# Shaping a minibinder against RelE

RelE is a bacterial toxin that halts translation by cleaving mRNA on the ribosome. The site considered here spans a strand and the helical surface beside it.

Target sequence: MTTYDLQFLPSALKEWQALDASIQRQFKTKLRRRLQQPQVPGSRLKAMPDCYKIKLASAGYRLIYRVNESAITVLVVAVGTRENLKVYRNASERLT

Starting binder, 70 residues: MIIPADDAAAFLRRFGFEVDEAALRRAVAAVEAIPDDEPPSHQFVAEGPDGFNMFSVYKKDGKIYVERIA

The predicted pose of the binder on its target:
């Protein structure tokens, strides 16, 4: 089983660093699993090729990442609340 | 804490982290190719005594460092 290398866009890293520690811990648990198998069909985003989301059901937070299979990397492109689709807009803008 | 990349594997192992040196070397090599002015964009992950941890690998003043971010 291959563990994917983790990367953050600089703007996504700033968003990550602004999260409460409890939210970071919840995301870390899910990221640990995703770095083993990041292409989860139910989490795929239609509008952004090779992109997937992690949801924190109780908190309304989303983490958006893109998978590069040839480089075996997971790139975090946006982290934030789903409020007004902000995290999705940010992710889309950062990838164009 | 901020650790010079040359010492990071030994330092982290002393504190109980399970360090994948190949993964660390890949992150360091990627960062070596980046100008000093670039924001950090490469991370390194390791299991530690308190669970899964994430570190940034970045270049400052021509030297490469590892810093825990989560």
């Amino acid at each position: 089983m291959t563990t994917y290398d983790l990367q953050f866009l600089p703007s996504a890293l700033k968003e990550w660093q602004a999260l409460d520690a409890s939210i970071q811990r919840q995301f870390k648990t899910k990221l640990r699993r995703r770095l083993q198998q990041p292409q989860v069909p139910g989490s795929r985003l239609k509008a952004m090729p090779d992109c997937y989301k992690i949801k924190l059901a109780s908190a309304g937070y989303r983490l958006i990442y893109r998978v590069n299979e040839s480089a075996i990397t997971v790139l975090v492109v946006a982290v934030g609340t789903r409020e007004n689709l902000k995290v999705y807009r940010n992710a889309s803008e950062r990838l164009t | 804490m901020i650790i010079p990349a040359d010492d990071a594997a030994a330092f982290l192992r002393r504190f109980g982290f399970e360090v994948d040196e190949a993964a660390l070397r890949r992150a360091v090599a990627a960062v070596e190719a980046i100008p000093d002015d670039e924001p950090p964009s490469h991370q390194f992950v390791a299991e530690g005594p308190d669970g899964f941890n994430m570190f940034s690998v970045y270049k400052k003043d021509g030297k490469i460092y590892v810093e825990r971010i989560a």

RelE's strand presents D5, L6, Q7 and F8. Its helices add hydrophobic L13, W16 and L35, polar Q24, and positively charged K28 and R32. All structures and binding effects below are computed and would need testing by experiment. Each variant is built on and compared with the current lead, initially the starting binder.

## The binder's sheet and supporting helices

The swaps F52I+A70L give a large predicted loss of affinity. Beforehand, binder F52 in strand 3 rests against target K28 and R32, while the terminal A70 meets target W16 and K28. The variant cannot be placed reliably on RelE, so the cause is unclear.

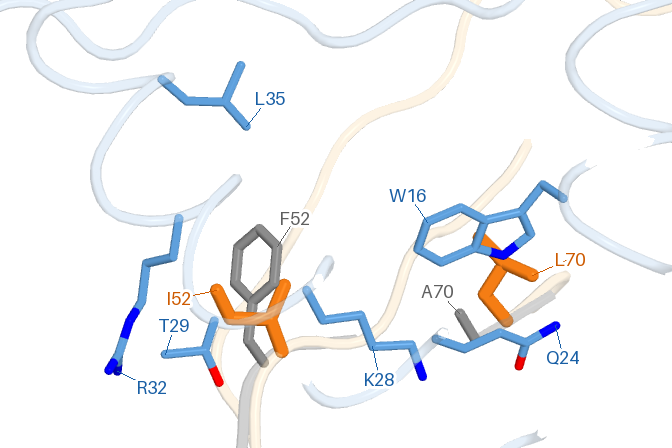
F52I+A70L near target W16, K28 and R32, with old side chains gray, new ones orange and target residues blue. Each close-up shows one of several predicted models, with close polar atoms joined by dashes; the text follows the consensus of the predictions, so the two can differ.

With H42Y+V45K+E47W, the binder is expected to bind far less avidly. These strand 2 positions originally supply a hydrogen bond to target Q7, hydrophobic contact with L6 and L35, and a salt bridge to R32. No dependable complex emerges, but putting a charge beside leucines and removing an ion pair are both plausible costs.

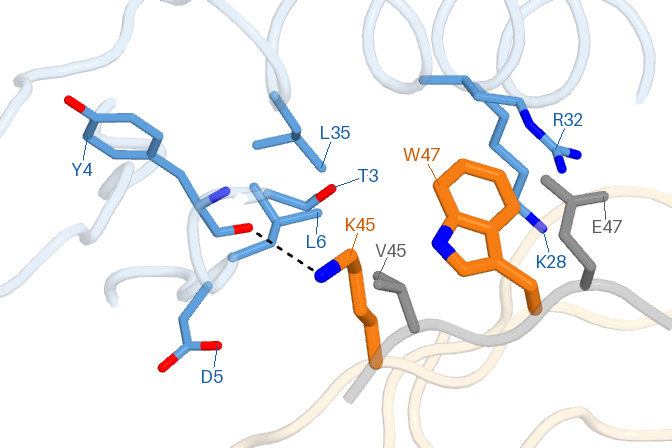
V45K+E47W beside target L6, R32 and L35.

For L12A+S41Y, the computed effect is strongly unfavorable. Binder L12 in helix 1 has no lasting target contact, and loop residue S41 only grazes RelE's Q7 and F8. The new binding geometry is uncertain, and the old contacts do not explain the loss.

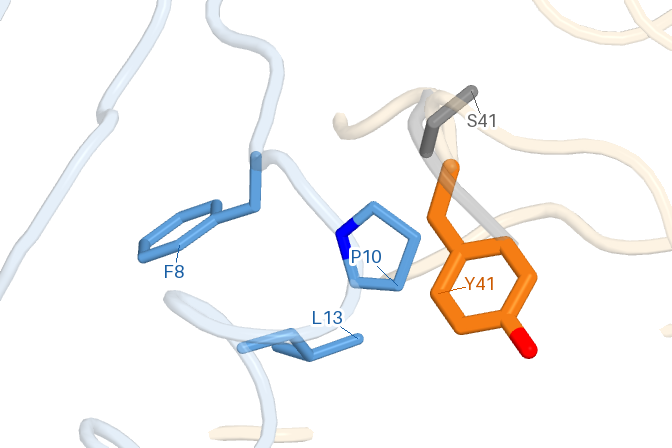
S41Y near target F8, P10 and L13.

A23R+S56E brings a large predicted drop in affinity. Binder A23 in helix 2 lies just within reach of target D5, and S56 in strand 3 brushes target L13. Larger, charged residues may fit poorly here, though no trustworthy structure supports that inference.

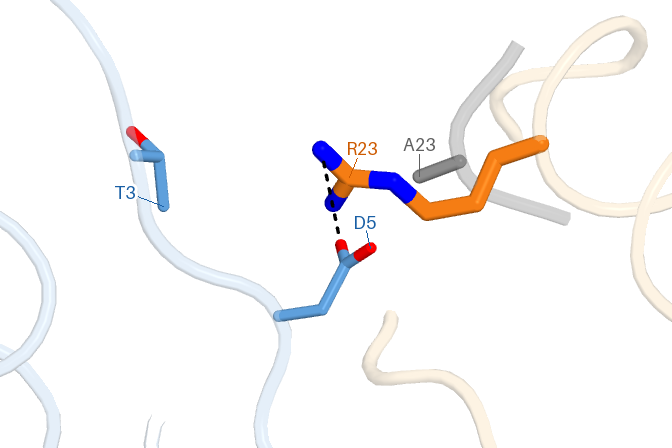
A23R near target T3 and D5.

## Around RelE's W16

With H42F+A70S, the models suggest the binder may well bind more avidly, and this variant becomes the current lead. Binder F42 stays against target Q7 but lacks histidine's hydrogen bond. S70 keeps contact with target W16 and adds hydrogen bonds to W16 and Q24. A small hydroxyl plausibly suits these polar groups, although the two swaps are not tested separately.

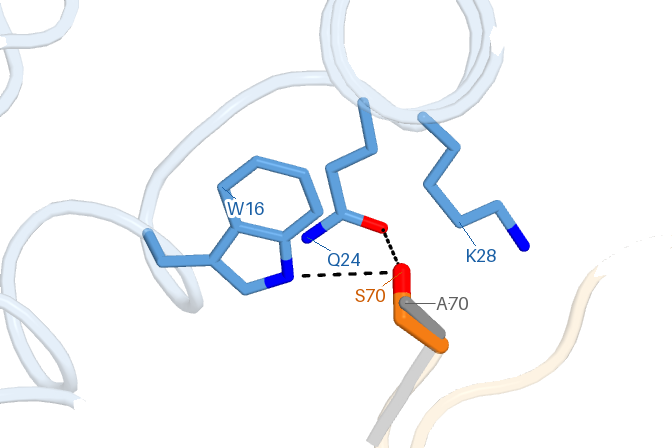
A70S among target W16, Q24 and K28.

The modelled effect of E47D+M54L is favorable, and both swaps join the current lead. The shorter D47 retains the salt bridge to target R32. In strand 3, L54 keeps methionine's contacts with target F8 and W16 while giving up L6 and K28. A less flexible side chain at either position may cost less to immobilize.

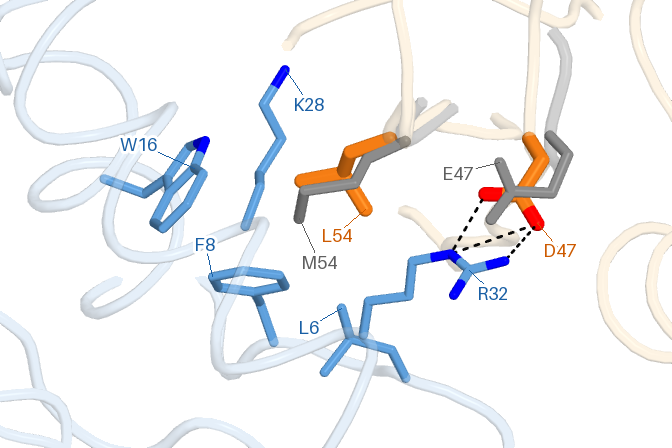
E47D+M54L with target F8, W16 and R32.

P40L+D47E+L54M leaves predicted affinity about the same, so the current lead stands. Loop residue L40 gains contact with target P10, E47 preserves the salt bridge, and M54 again reaches target L6 and K28. The loop swap may offset the two reversions.

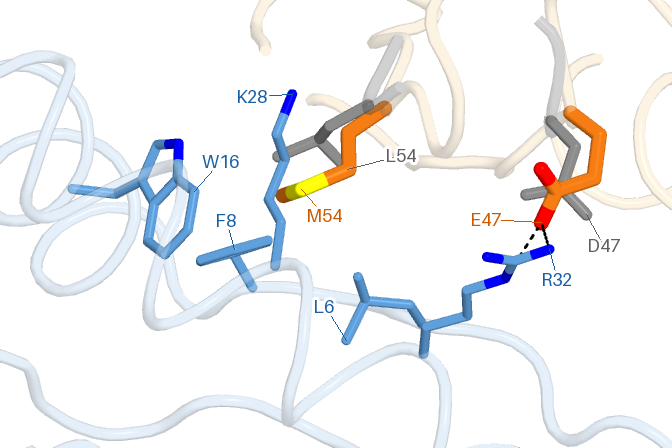
D47E+L54M with target L6, K28 and R32.

With F42H+V45A+S70A, much weaker binding is expected. The swaps remove the hydroxyl that bonds to target W16 and Q24 and shorten the side chain covering target L6. Either could matter, but the variant has no reliable bound arrangement to inspect.

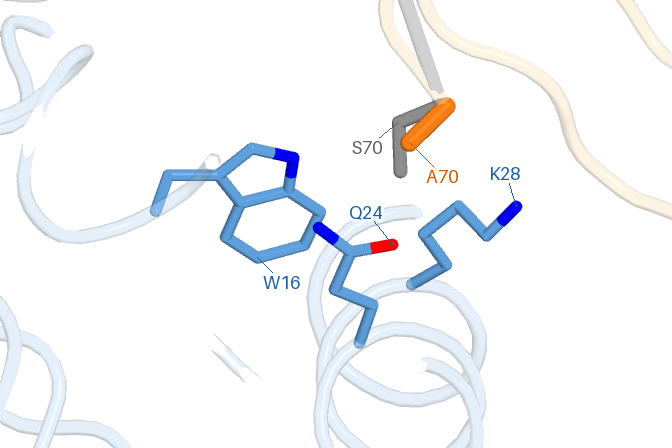
S70A beside target W16, Q24 and K28.

## RelE's strand and the adjoining helical face

For S41V+Q43S+I69R, the computed effect is highly unfavorable. Binder V41 and S43 form backbone hydrogen bonds with target F8 and L6, and R69 lies against target L13 and Q17. However, Q43's bonds to target Q7 and F8 disappear, as do S70's to W16 and Q24. The new contacts apparently fail to compensate.

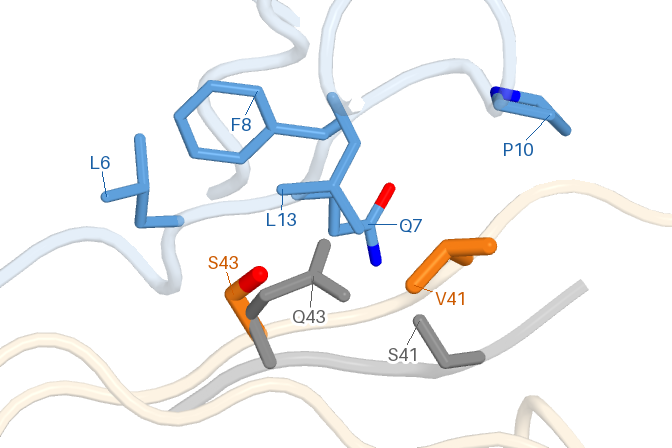
S41V+Q43S along target L6, Q7 and F8.

F42V+F52N produces a large predicted loss of affinity. V42 no longer rests on target Q7. N52 keeps the backbone hydrogen bond to target K28 and contact with R32, but loses packing against K28 and L35. Asparagine is probably too short and polar to cover this surface, though both swaps may contribute.

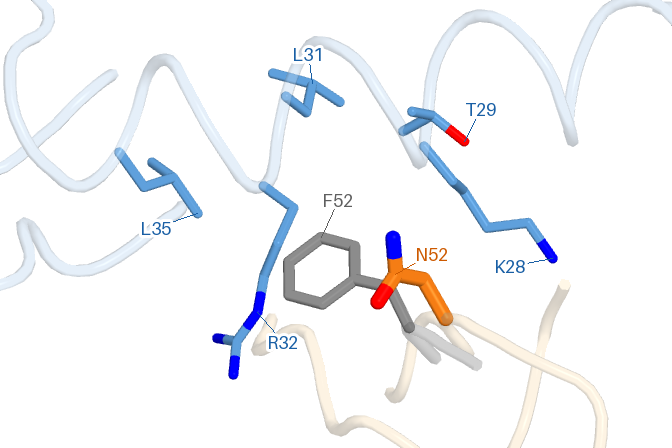
F52N facing target K28, R32 and L35.

With E67S+S70A, the binder is predicted to hold RelE far less tightly. Position 67 in strand 4 makes no persistent target contact either way, whereas A70 loses serine's hydrogen bonds and merely skims target W16, Q24 and K28. The missing hydroxyl is the likelier cause, although E67S could act indirectly.

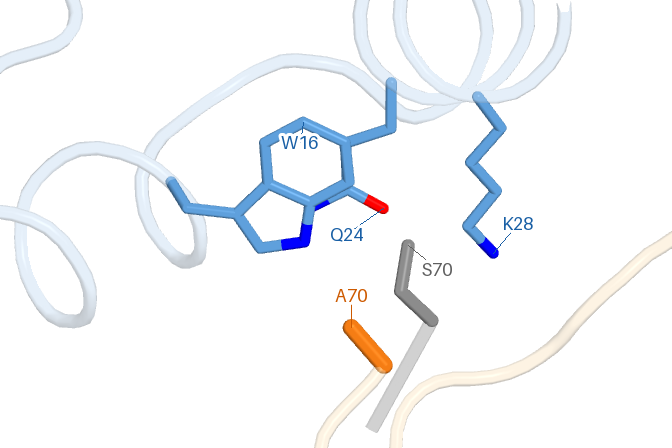
S70A near target W16, Q24 and K28.

V45A+F52Y+I69Q is strongly unfavorable for modelled binding. A45 lets go of target L6, and Y52 loses target L35. Q69 gains a hydrogen bond to target Q17, but binder L54 also parts from target F8. Reduced hydrophobic packing may outweigh the new polar contacts.

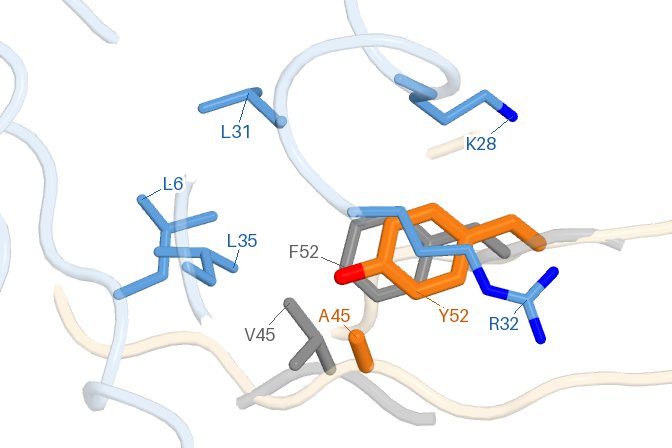
V45A+F52Y near target L6, R32 and L35.

F17I+P40L+F52M yields a predicted gain of affinity and becomes the current lead. Loop residue I17 has no stable target contact, and L40 only brushes target P10. M52 retains the backbone bond to target K28 and packing against K28 and R32, while binder I69 settles onto target L13. Flexible methionine may suit the aliphatic stems of lysine and arginine, but no single swap can be credited. Contact with target L35 is lost here too, so it appears dispensable.

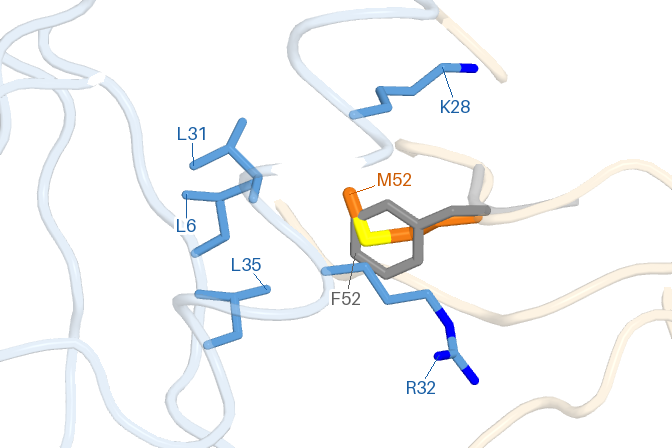
F52M facing target K28, R32 and L35.

## The binder's C-terminus and central strands

With I69G+S70N, the binder is expected to bind far less avidly. Glycine has no side chain to lay against target L13. N70, although polar, reproduces none of the hydrogen bonds that S70 now makes to target W16, Q24 and K28, suggesting that size and geometry matter alongside polarity.

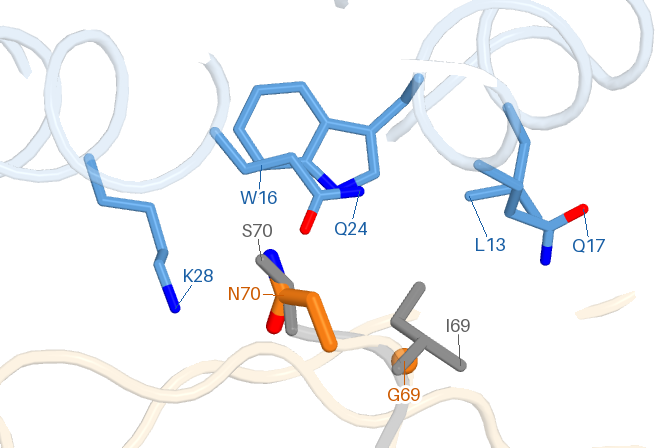
I69G+S70N with target L13, W16, Q24 and K28.

For L54F+S70A, the calculated effect is sharply unfavorable. F54 reaches beyond target F8 and W16 to L6, K28 and L31, while A70 touches W16 without hydrogen bonding. The larger ring may crowd the site, or its extra packing may simply fail to repay the lost bonds.

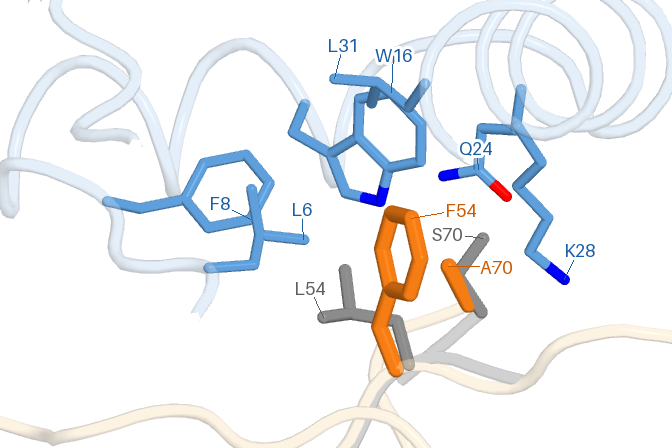
L54F+S70A among target F8, W16, Q24 and L31.

F42M+Q43R brings a steep fall in predicted affinity. M42 engages target Q7 more fully than F42 now does, and R43 stretches across target L6, F8 and L13. Yet Q43's hydrogen bonds to RelE's strand vanish, and binder I69 loses target L13. Arginine may be displacing more useful interactions.

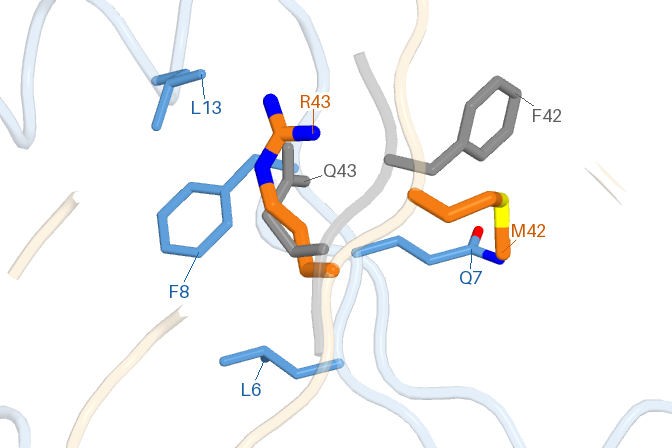
F42M+Q43R along target L6, Q7, F8 and L13.

With M52I+S70V, modelled binding is much weaker. I52 adds contacts with target L6 and L31, and V70 meets target F8 and W16 without serine's hydrogen bonds. The binder also shifts, breaking the salt bridge from its R26 to target D5 and Q43's bonds to RelE's strand. The added hydrophobic contact seems a poor exchange for these polar anchors.

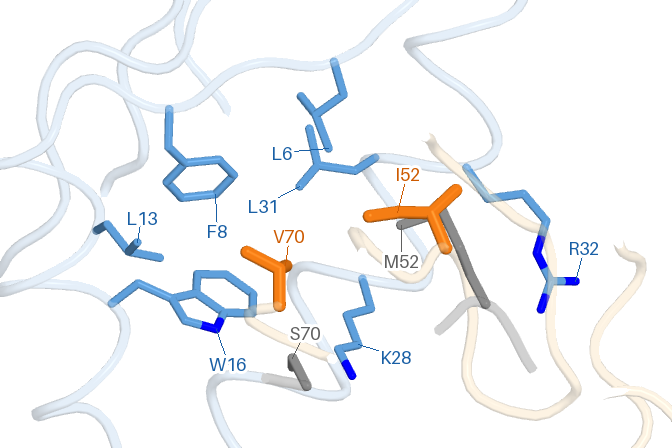
M52I+S70V among target L6, F8, W16 and L31.

## The whole interface

The best design carries F17I+P40L+H42F+E47D+F52M+M54L+A70S and is predicted to bind far better than the starting binder, with a confidently modelled interface.

Final sequence: MIIPADDAAAFLRRFGIEVDEAALRRAVAAVEAIPDDEPLSFQFVADGPDGMNLFSVYKKDGKIYVERIS

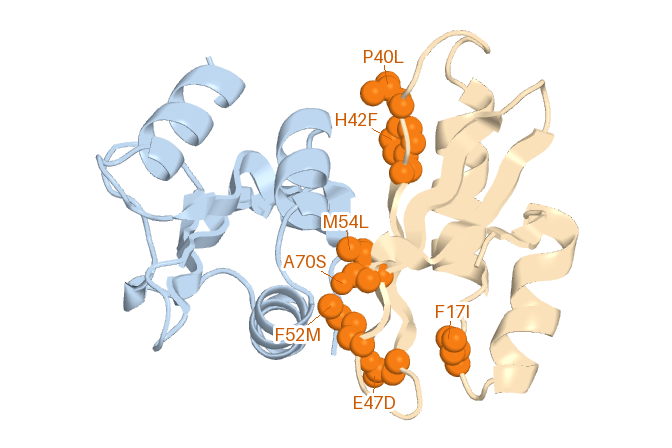
The final complex, with RelE pale blue, the binder pale orange and side chains that differ from the start as orange spheres.

The predictions favor a moderately sized hydrophobic center bordered by well-placed polar groups. In the center, binder V45 covers target L6, L54 meets target F8 and W16, and I69 rests on target L13. Position 52 suits a long nonpolar side chain, such as methionine, along target K28 and R32.

At the borders, the models favor serine at binder position 70, bonding to target W16, Q24 and K28, and glutamine at 43, bonding to RelE's strand. An acidic residue at 47 pairs with target R32, and binder R26 pairs with target D5.

The predictions argue against replacing S70 or Q43, shrinking or charging V45, or removing the hydrophobic side chain at 69, although each warning rests on combined swaps. They also disfavor extra packing gained at the expense of the hydrogen bonds that appear to position the binder.